The target is a bacterial ABM domain-containing protein.

Target sequence: MLVVLATITAQPDHAHAVRDVLSALAKTSRQDDGCEGYTLTQSADDPAVFVTVERWRDAAALEAHMNTPHIAKAFERAGGMLAAKPEIKQYTPVG

Starting nanobody, numbered sequentially along the chain: EVQLVESGGGLVQPGGSLRLSCAASGFEAKDYNIHWVRQAPGKGLEWIGRIDQEGSPRYAPSLKSLVTISRDNSKNTLYLQMNSLRAEDTATYYCVRMGFEEGGVNLFHWGQGTTVTVSS

Folding the sequences together gives this model.
């Protein structure tokens, strides 16, 4: 099992549009083989900051997901509305 | 170790052309979606385009007539050709690979960037 945390920071005037892109991505991504959970969260302090909390069966499932057309399309749609480079990191559960 | 190194930036005159390179190492570029993104001073990110595993490019609609993305598999290198450059194209340009690498932590691999300045 792998956990992914992705931090996405929208430009303030694009927060709603980025939220829509990320919501659509989450819905599609939950159907990807090996996806065991995919939750989109929004910062309580800053409405432009989003974090996805993702669970993947194994490294092969995560690699396949990252190479899907819907990931590439989400970056295409949202990439011009971001304030900072997305930070997407994997973790191994320890408890 | 996955690395992406952009090069070819510099000072160009308005109306000029420039080809940027993205040298990939630690992976085969043909196996991944690779994106080009830029950031003008004091501005947010702007998506330029991407090339997929089949070699099919896509571009931001506003840039489609001005840019071309290509890949040379024998050199493991991607290119961004830019034509009819304008002052608004002044930015730092990055290539970006998405995807997991066994033993790696990051799923979003960025180059260091190469700076293009369009000025008369």
């Amino acid at each position: 099992m792998l956990v992914v945390l992705a931090t996405i920071t929208a430009q303030p005037d694009h927060a709603h549009a980025v939220r829509d892109v990320l919501s659509a991505l989450a819905k599609t991504s939950r159907q990807d083989d090996g996806c065991e959970g995919y939750t989109l969260t929004q910062s309580a302090d800053d409405p432009a900051v989003f974090v996805t909390v993702e669970r993947w069966r194994d490294a092969a499932a995560l690699e396949a997901h990252m190479n899907t057309p819907h990931i590439a399309k989400a970056f295409e749609r949202a990439g011009g509305m971001l304030a900072a480079k997305p930070e997407i990191k994997q973790y191994t559960p320890v408890g | 170790e996955v690395q992406l190194v952009e090069s070819g930036g510099g000072l160009v005159q308005p109306g000029g052309s420039l080809r940027l390179s993205c040298a990939a190492s630690g992976f085969e570029a043909k196996d991944y979606n690779i994106h080009w993104v830029r950031q003008a001073p004091g501005k947010g990110l702007e998506w330029i385009g991407r090339i997929d595993q089949e070699g099919s490019p896509r571009y931001a609609p506003s840039l489609k007539s001005l840019v071309t993305i290509s890949r040379d598999n024998s050199k493991n290198t991607l290119y961004l050709q830019m034509n009819s450059l304008r002052a608004e194209d002044t930015a730092t340009y990055y290539c970006v690979r998405m995807g997991f690498e066994e033993g790696g932590v990051n799923l979003f691999h960025w180059g260091q960037g190469t700076t293009v300045t369009v000025s008369s």

All structures and binding outcomes here are computational predictions, and none has been measured.

## Round 1: L107->K

Swapping L107->K in the binder's CDR3 reduced predicted binding. The leucine had nestled against target V4, L62 and I88 while its backbone paired with that of I88. Lysine kept the pairing and lay along target I88 and Q90, but it left V4 and L62, and binder G104 and V105 lost their hydrogen bonds to Q90. A charged tip was probably a poor match for this aliphatic patch. The starting design remained the baseline.

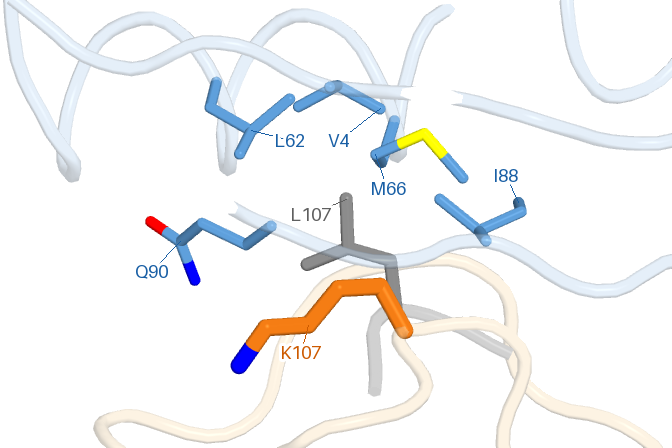
L107->K is shown with the old side chain in gray, the new one in orange, and target V4, L62, M66, I88 and Q90 in blue. In every panel, a dashed line is a polar contact in that particular model; only those that persist from model to model count as bonds in the text.

## Round 2: H35->V and V105->H

Predicted binding fell when H35->V in CDR1 was paired with V105->H in CDR3. Binder H35 had touched target A72 and F75, whereas valine reached only F75. At binder position 105, a backbone hydrogen bond with target Q90 gave way to glancing contact with I88, K89 and Q90. Binder F108 also traded target P86 for M66. Either swap could have been responsible, and neither was kept.

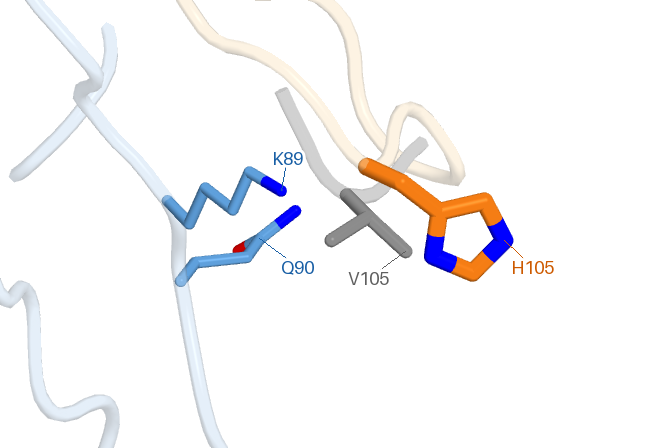
V105->H is shown beside target K89 and Q90.

## Round 3: D31->G

D31->G in CDR1 lowered predicted binding and was dropped. The aspartate had only grazed target N67, and glycine made no lasting contact. Over in CDR3, binder V105 lost its backbone hydrogen bond with target Q90. The local contacts explain little here, although glycine may have made CDR1 more flexible.

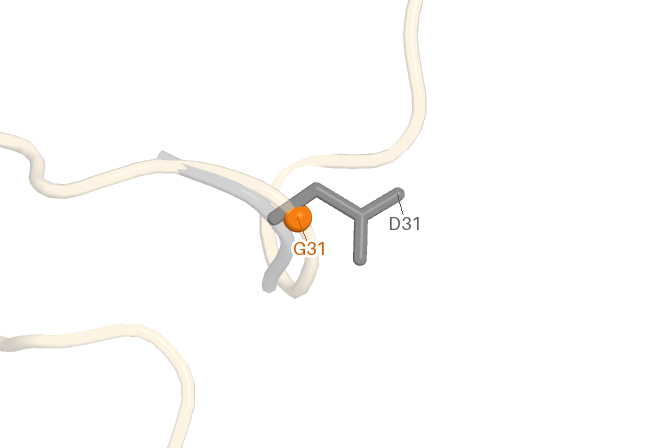
D31->G is shown with no target residue near enough to draw.

## Round 4: V105->G

With V105->G in CDR3, predicted binding was essentially unchanged. Glycine made the same main-chain hydrogen bond with target Q90 that valine had. Such a bond needs no side chain, which likely explains the tolerance. The baseline kept its valine.

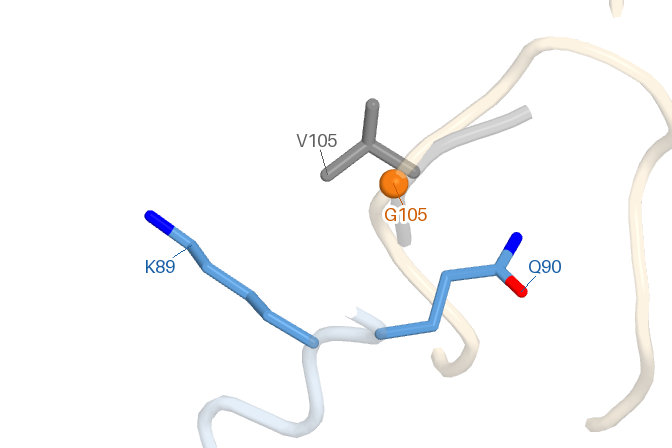
V105->G appears next to target K89 and Q90.

## Round 5: H35->M

The single CDR1 swap H35->M reduced predicted binding. Methionine held on to target F75 but lost A72, as valine had. The effects also spread to CDR3, where binder F100 left target A59 and binder L107 moved from target V4 and L62 to M66. The flat histidine ring may have seated the binder against the target helix better than a flexible chain could, and H35 stayed.

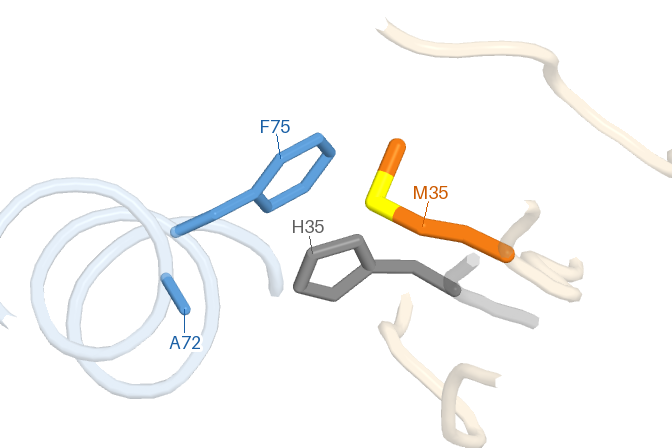
H35->M is shown with target A72 and F75.

## Round 6: R58->K

R58->K in CDR2 weakened predicted binding. Arginine had formed a salt bridge with target E76, but lysine found no stable partner despite carrying the same charge. Binder framework residue L45 also shifted its backbone hydrogen bond from target L82 to G80 and lost touch with A84. Arginine's longer reach and forked head seem to have mattered, and it remained in the baseline.

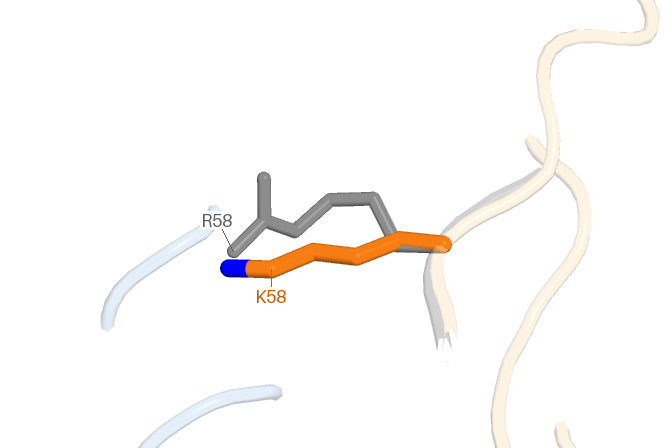
R58->K is shown with the old binder superimposed on the new pose and no target residue close enough to draw.

## Round 7: G99->Y

Predicted binding dropped sharply with G99->Y in CDR3. Glycine had sat just within reach of target E63 and M66, and tyrosine established no consistent contact in its place. Binder F100 came away from target A59 and E63, and binder G104 lost its hydrogen bond to target Q90. The loop probably depended on glycine's small size or backbone freedom to position these neighbours. The swap was discarded.

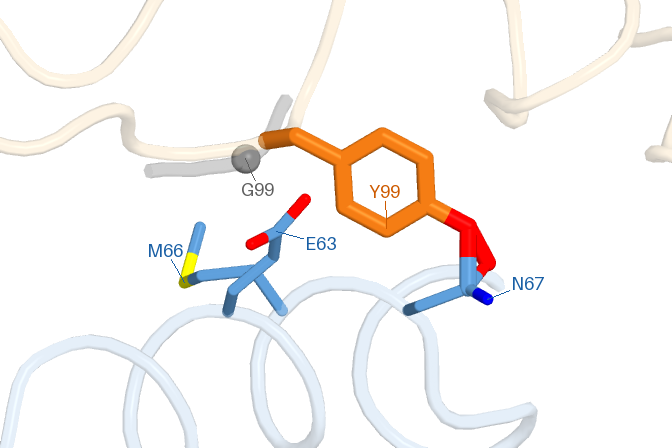
G99->Y is drawn with target E63, M66 and N67.

## Round 8: Y32->W and G99->R

Combining Y32->W in CDR1 with G99->R in CDR3 greatly reduced predicted binding. In the baseline, binder Y32 had hydrogen-bonded to target E63, with binder G99 close by. The variant could not be placed reliably on the target, so its contacts are unknown. Losing the tyrosine hydroxyl and crowding position 99 are both plausible causes, the latter in line with round 7. The baseline stood.

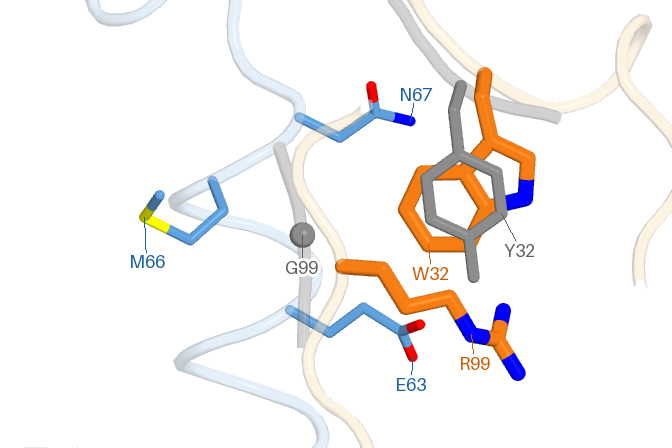
Y32->W and G99->R are shown with target E63, M66 and N67.

## Round 9: L107->H

L107->H in CDR3 diminished predicted binding. Histidine rested on target M66 and I88, giving up leucine's contacts with V4 and L62 and its backbone pairing with I88. Binder V105 also lost its bond to target Q90. New contacts from binder Y32 to target N67 and from binder F108 to target M66 apparently did not compensate. Both polar replacements had now left the same hydrophobic patch, suggesting that it suited leucine, which was retained.

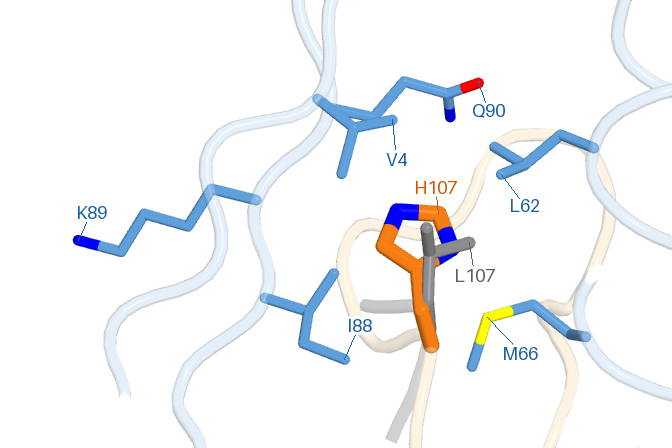
L107->H is shown among target V4, L62, M66, I88, K89 and Q90.

## Round 10: H35->Y and G104->L

H35->Y in CDR1 plus G104->L in CDR3 left predicted binding about level. Tyrosine contacted target F75 but not A72, and leucine preserved glycine's backbone hydrogen bond to target Q90. Binder L107 picked up target M66, while binder M98 and W110 slipped off target F75.

Every replacement for binder H35 had lost target A72, so that loss alone cannot explain the earlier declines. An aromatic ring may be what counted, although the swap at 104 could have masked a cost. Neither swap was carried forward.

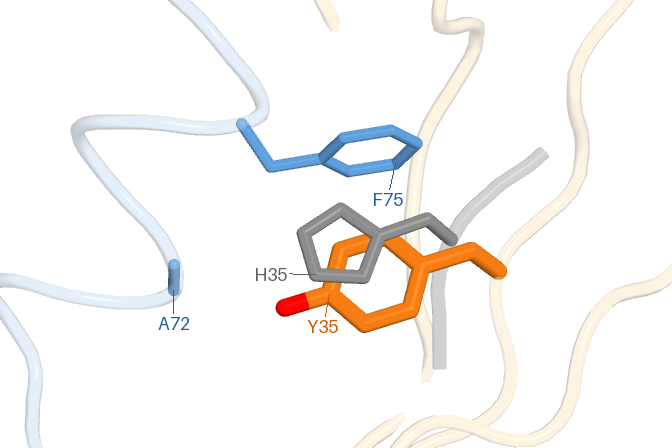
H35->Y appears beside target A72 and F75.

## Round 11: N33->Y

N33->Y in CDR1 improved predicted binding. Asparagine had merely brushed target N67 and A72, whereas tyrosine settled against P69 and A72. Proline and alanine offer a small nonpolar surface on this helix, and the larger ring probably covered it more fully. This design became the baseline.

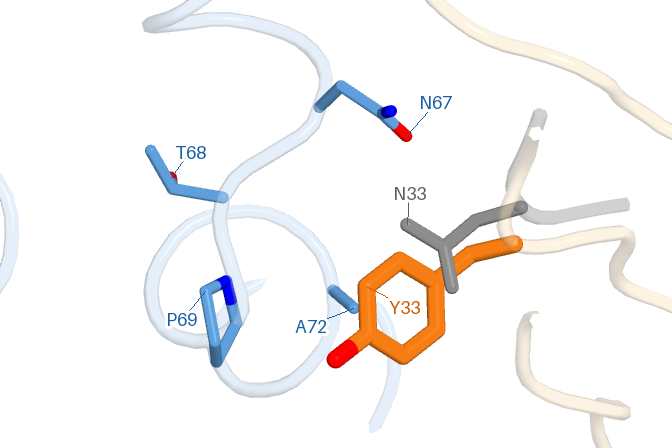
N33->Y is shown with target N67, T68, P69 and A72.

## Round 12: Y33->T

Predicted binding declined with Y33->T at the same CDR1 position. Threonine lost target P69 and scarcely reached A72, and binder V96 lost contact with target F75. Like asparagine, threonine was presumably too short to cover that surface, so the tyrosine stayed.

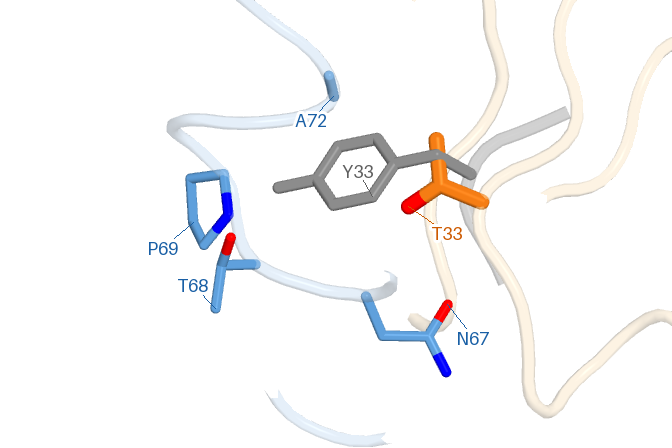
Y33->T is drawn near target N67, T68, P69 and A72.

## Round 13: F108->E

The CDR3 swap F108->E strengthened predicted binding. Phenylalanine had leaned on target F75, P86 and I88. Glutamate kept only I88 from that group but added a hydrogen bond to its backbone. An exposed strand backbone offers polar partners that a phenyl ring cannot satisfy, and the new bond may have outweighed the lost packing. E108 joined Y33 in the baseline.

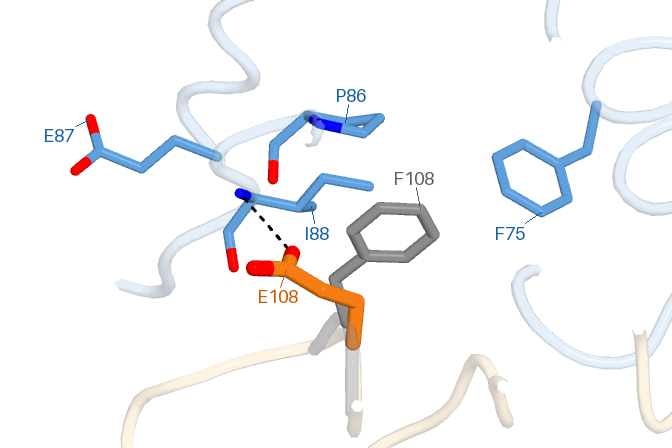
F108->E is shown alongside target F75, P86, E87 and I88.

## Round 14: M98->F and F100->Y

Together, M98->F and F100->Y in CDR3 improved predicted binding. Binder F98 kept methionine's contacts with target M66 and F75 and extended to I88. Binder Y100 lay against target A59, E63 and Q90 as phenylalanine had, and it regained a backbone hydrogen bond to E63 seen in the starting design. Binder L45 and V105 also gained contact with target K85 and K89, respectively.

Fuller hydrophobic packing and a better-seated loop are both reasonable explanations, but neither swap was tested alone. Both entered the baseline.

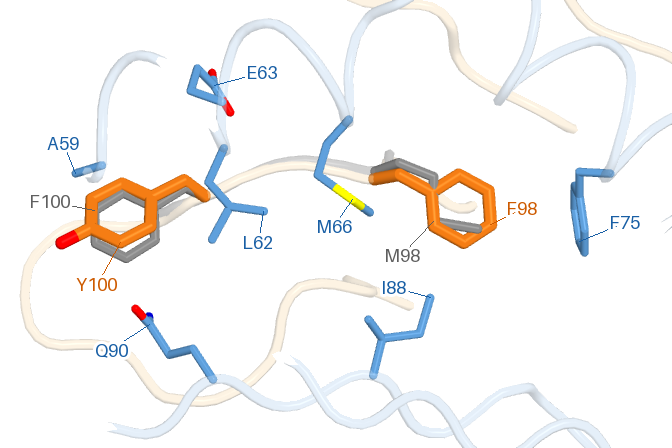
M98->F and F100->Y are shown with target A59, L62, E63, M66, F75, I88 and Q90.

## Round 15: E108->D

E108->D in CDR3 made no appreciable difference to predicted binding. The shorter acid lost target E87 but still touched I88 and hydrogen-bonded to its backbone. Binder W110 gained target P86, while binder L45 and V96 lost target K85 and F75, respectively. This fit the idea that the hydrogen bond mattered more than side-chain length. The baseline kept E108.

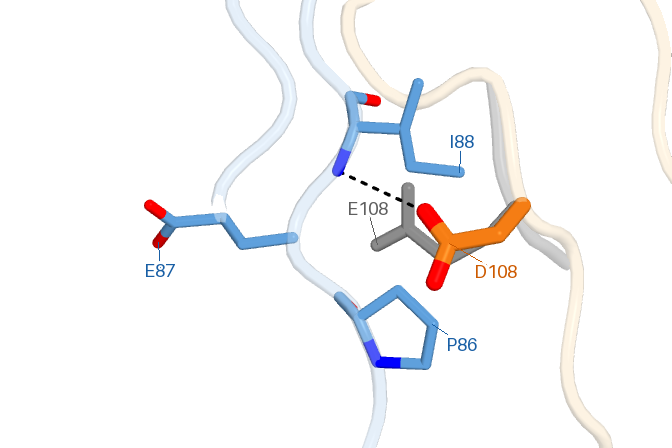
E108->D appears with target P86, E87 and I88.

## Round 16: E108->F

The reversal E108->F in CDR3 reduced predicted binding. The ring contacted target F75, K85, P86 and I88, but the hydrogen bond to the I88 backbone disappeared. Binder L45 and Y94 also came off target K85, and binder V105 off target K89. Broader packing again seemed to be worth less here than the polar bond, and glutamate was kept.

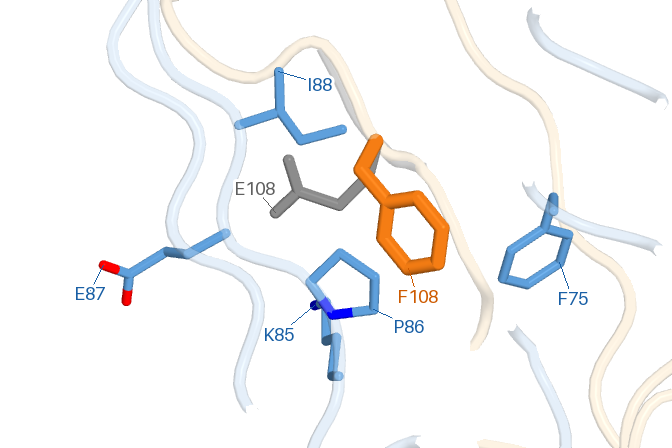
E108->F is shown among target F75, K85, P86, E87 and I88.

## Round 17: Y100->D

Predicted binding held roughly steady after Y100->D in CDR3. Aspartate gave up the ring's packing against target A59, E63 and Q90 but preserved the backbone hydrogen bond to E63. Binder R97 formed a salt bridge with target E63, and binder E101 also moved against that residue, bringing like charges close. The gains and losses may have cancelled, or the ring may have contributed little. Y100 stayed in the baseline.

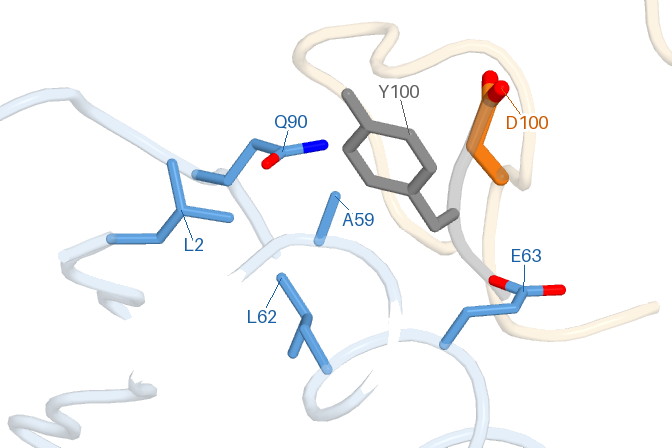
Y100->D is drawn with target L2, A59, L62, E63 and Q90.

## The resulting design and what the predictions favor

The best design came from round 14 and carried N33->Y, M98->F, F100->Y and F108->E. Its predicted binding was greatly improved over the start, and its interface was modelled with confidence.

Final sequence: EVQLVESGGGLVQPGGSLRLSCAASGFEAKDYYIHWVRQAPGKGLEWIGRIDQEGSPRYAPSLKSLVTISRDNSKNTLYLQMNSLRAEDTATYYCVRFGYEEGGVNLEHWGQGTTVTVSS

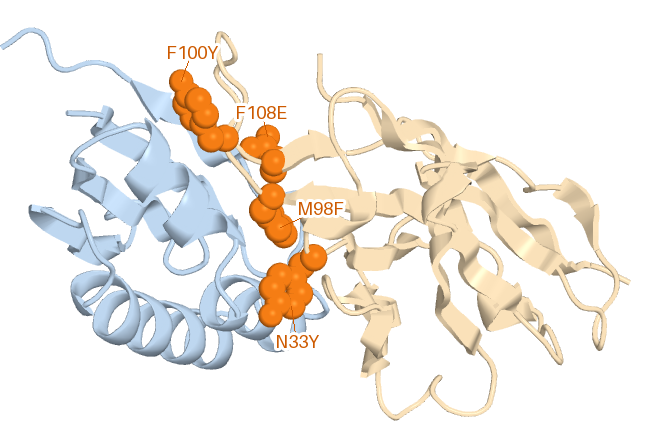
The whole final complex is shown with the target in pale blue, the binder in pale orange, and side chains that differ from the start as orange spheres.

The predictions favor a CDR3 that runs along the target strand containing I88 and Q90, held by backbone hydrogen bonds from binder positions 104, 105 and 107. Position 105 could do without its side chain, but 107 did best as leucine, reaching target V4 and L62. At binder 108, either acid appeared to suit the target's I88 backbone better than phenylalanine.

On the target's helices, the models favor an aromatic at binder 33 over target P69 and A72, and probably a ring at binder 35. Target F75 was surrounded by binder H35, V96 and F98 and framework V37, W47 and W110, while binder L45 paired with the backbone of target L82. The other main polar anchors were binder R58 with target E76, and binder Y32 and the backbone of position 100 with target E63. A ring at 100 was not essential.

The predictions argue against lysine or histidine at binder 107, short polar residues at 33, methionine at 35, lysine at 58 and glycine at 31. Above all, they argue against bulk at 99, where glycine hardly touched the target but seemed to let CDR3 take the shape it needed.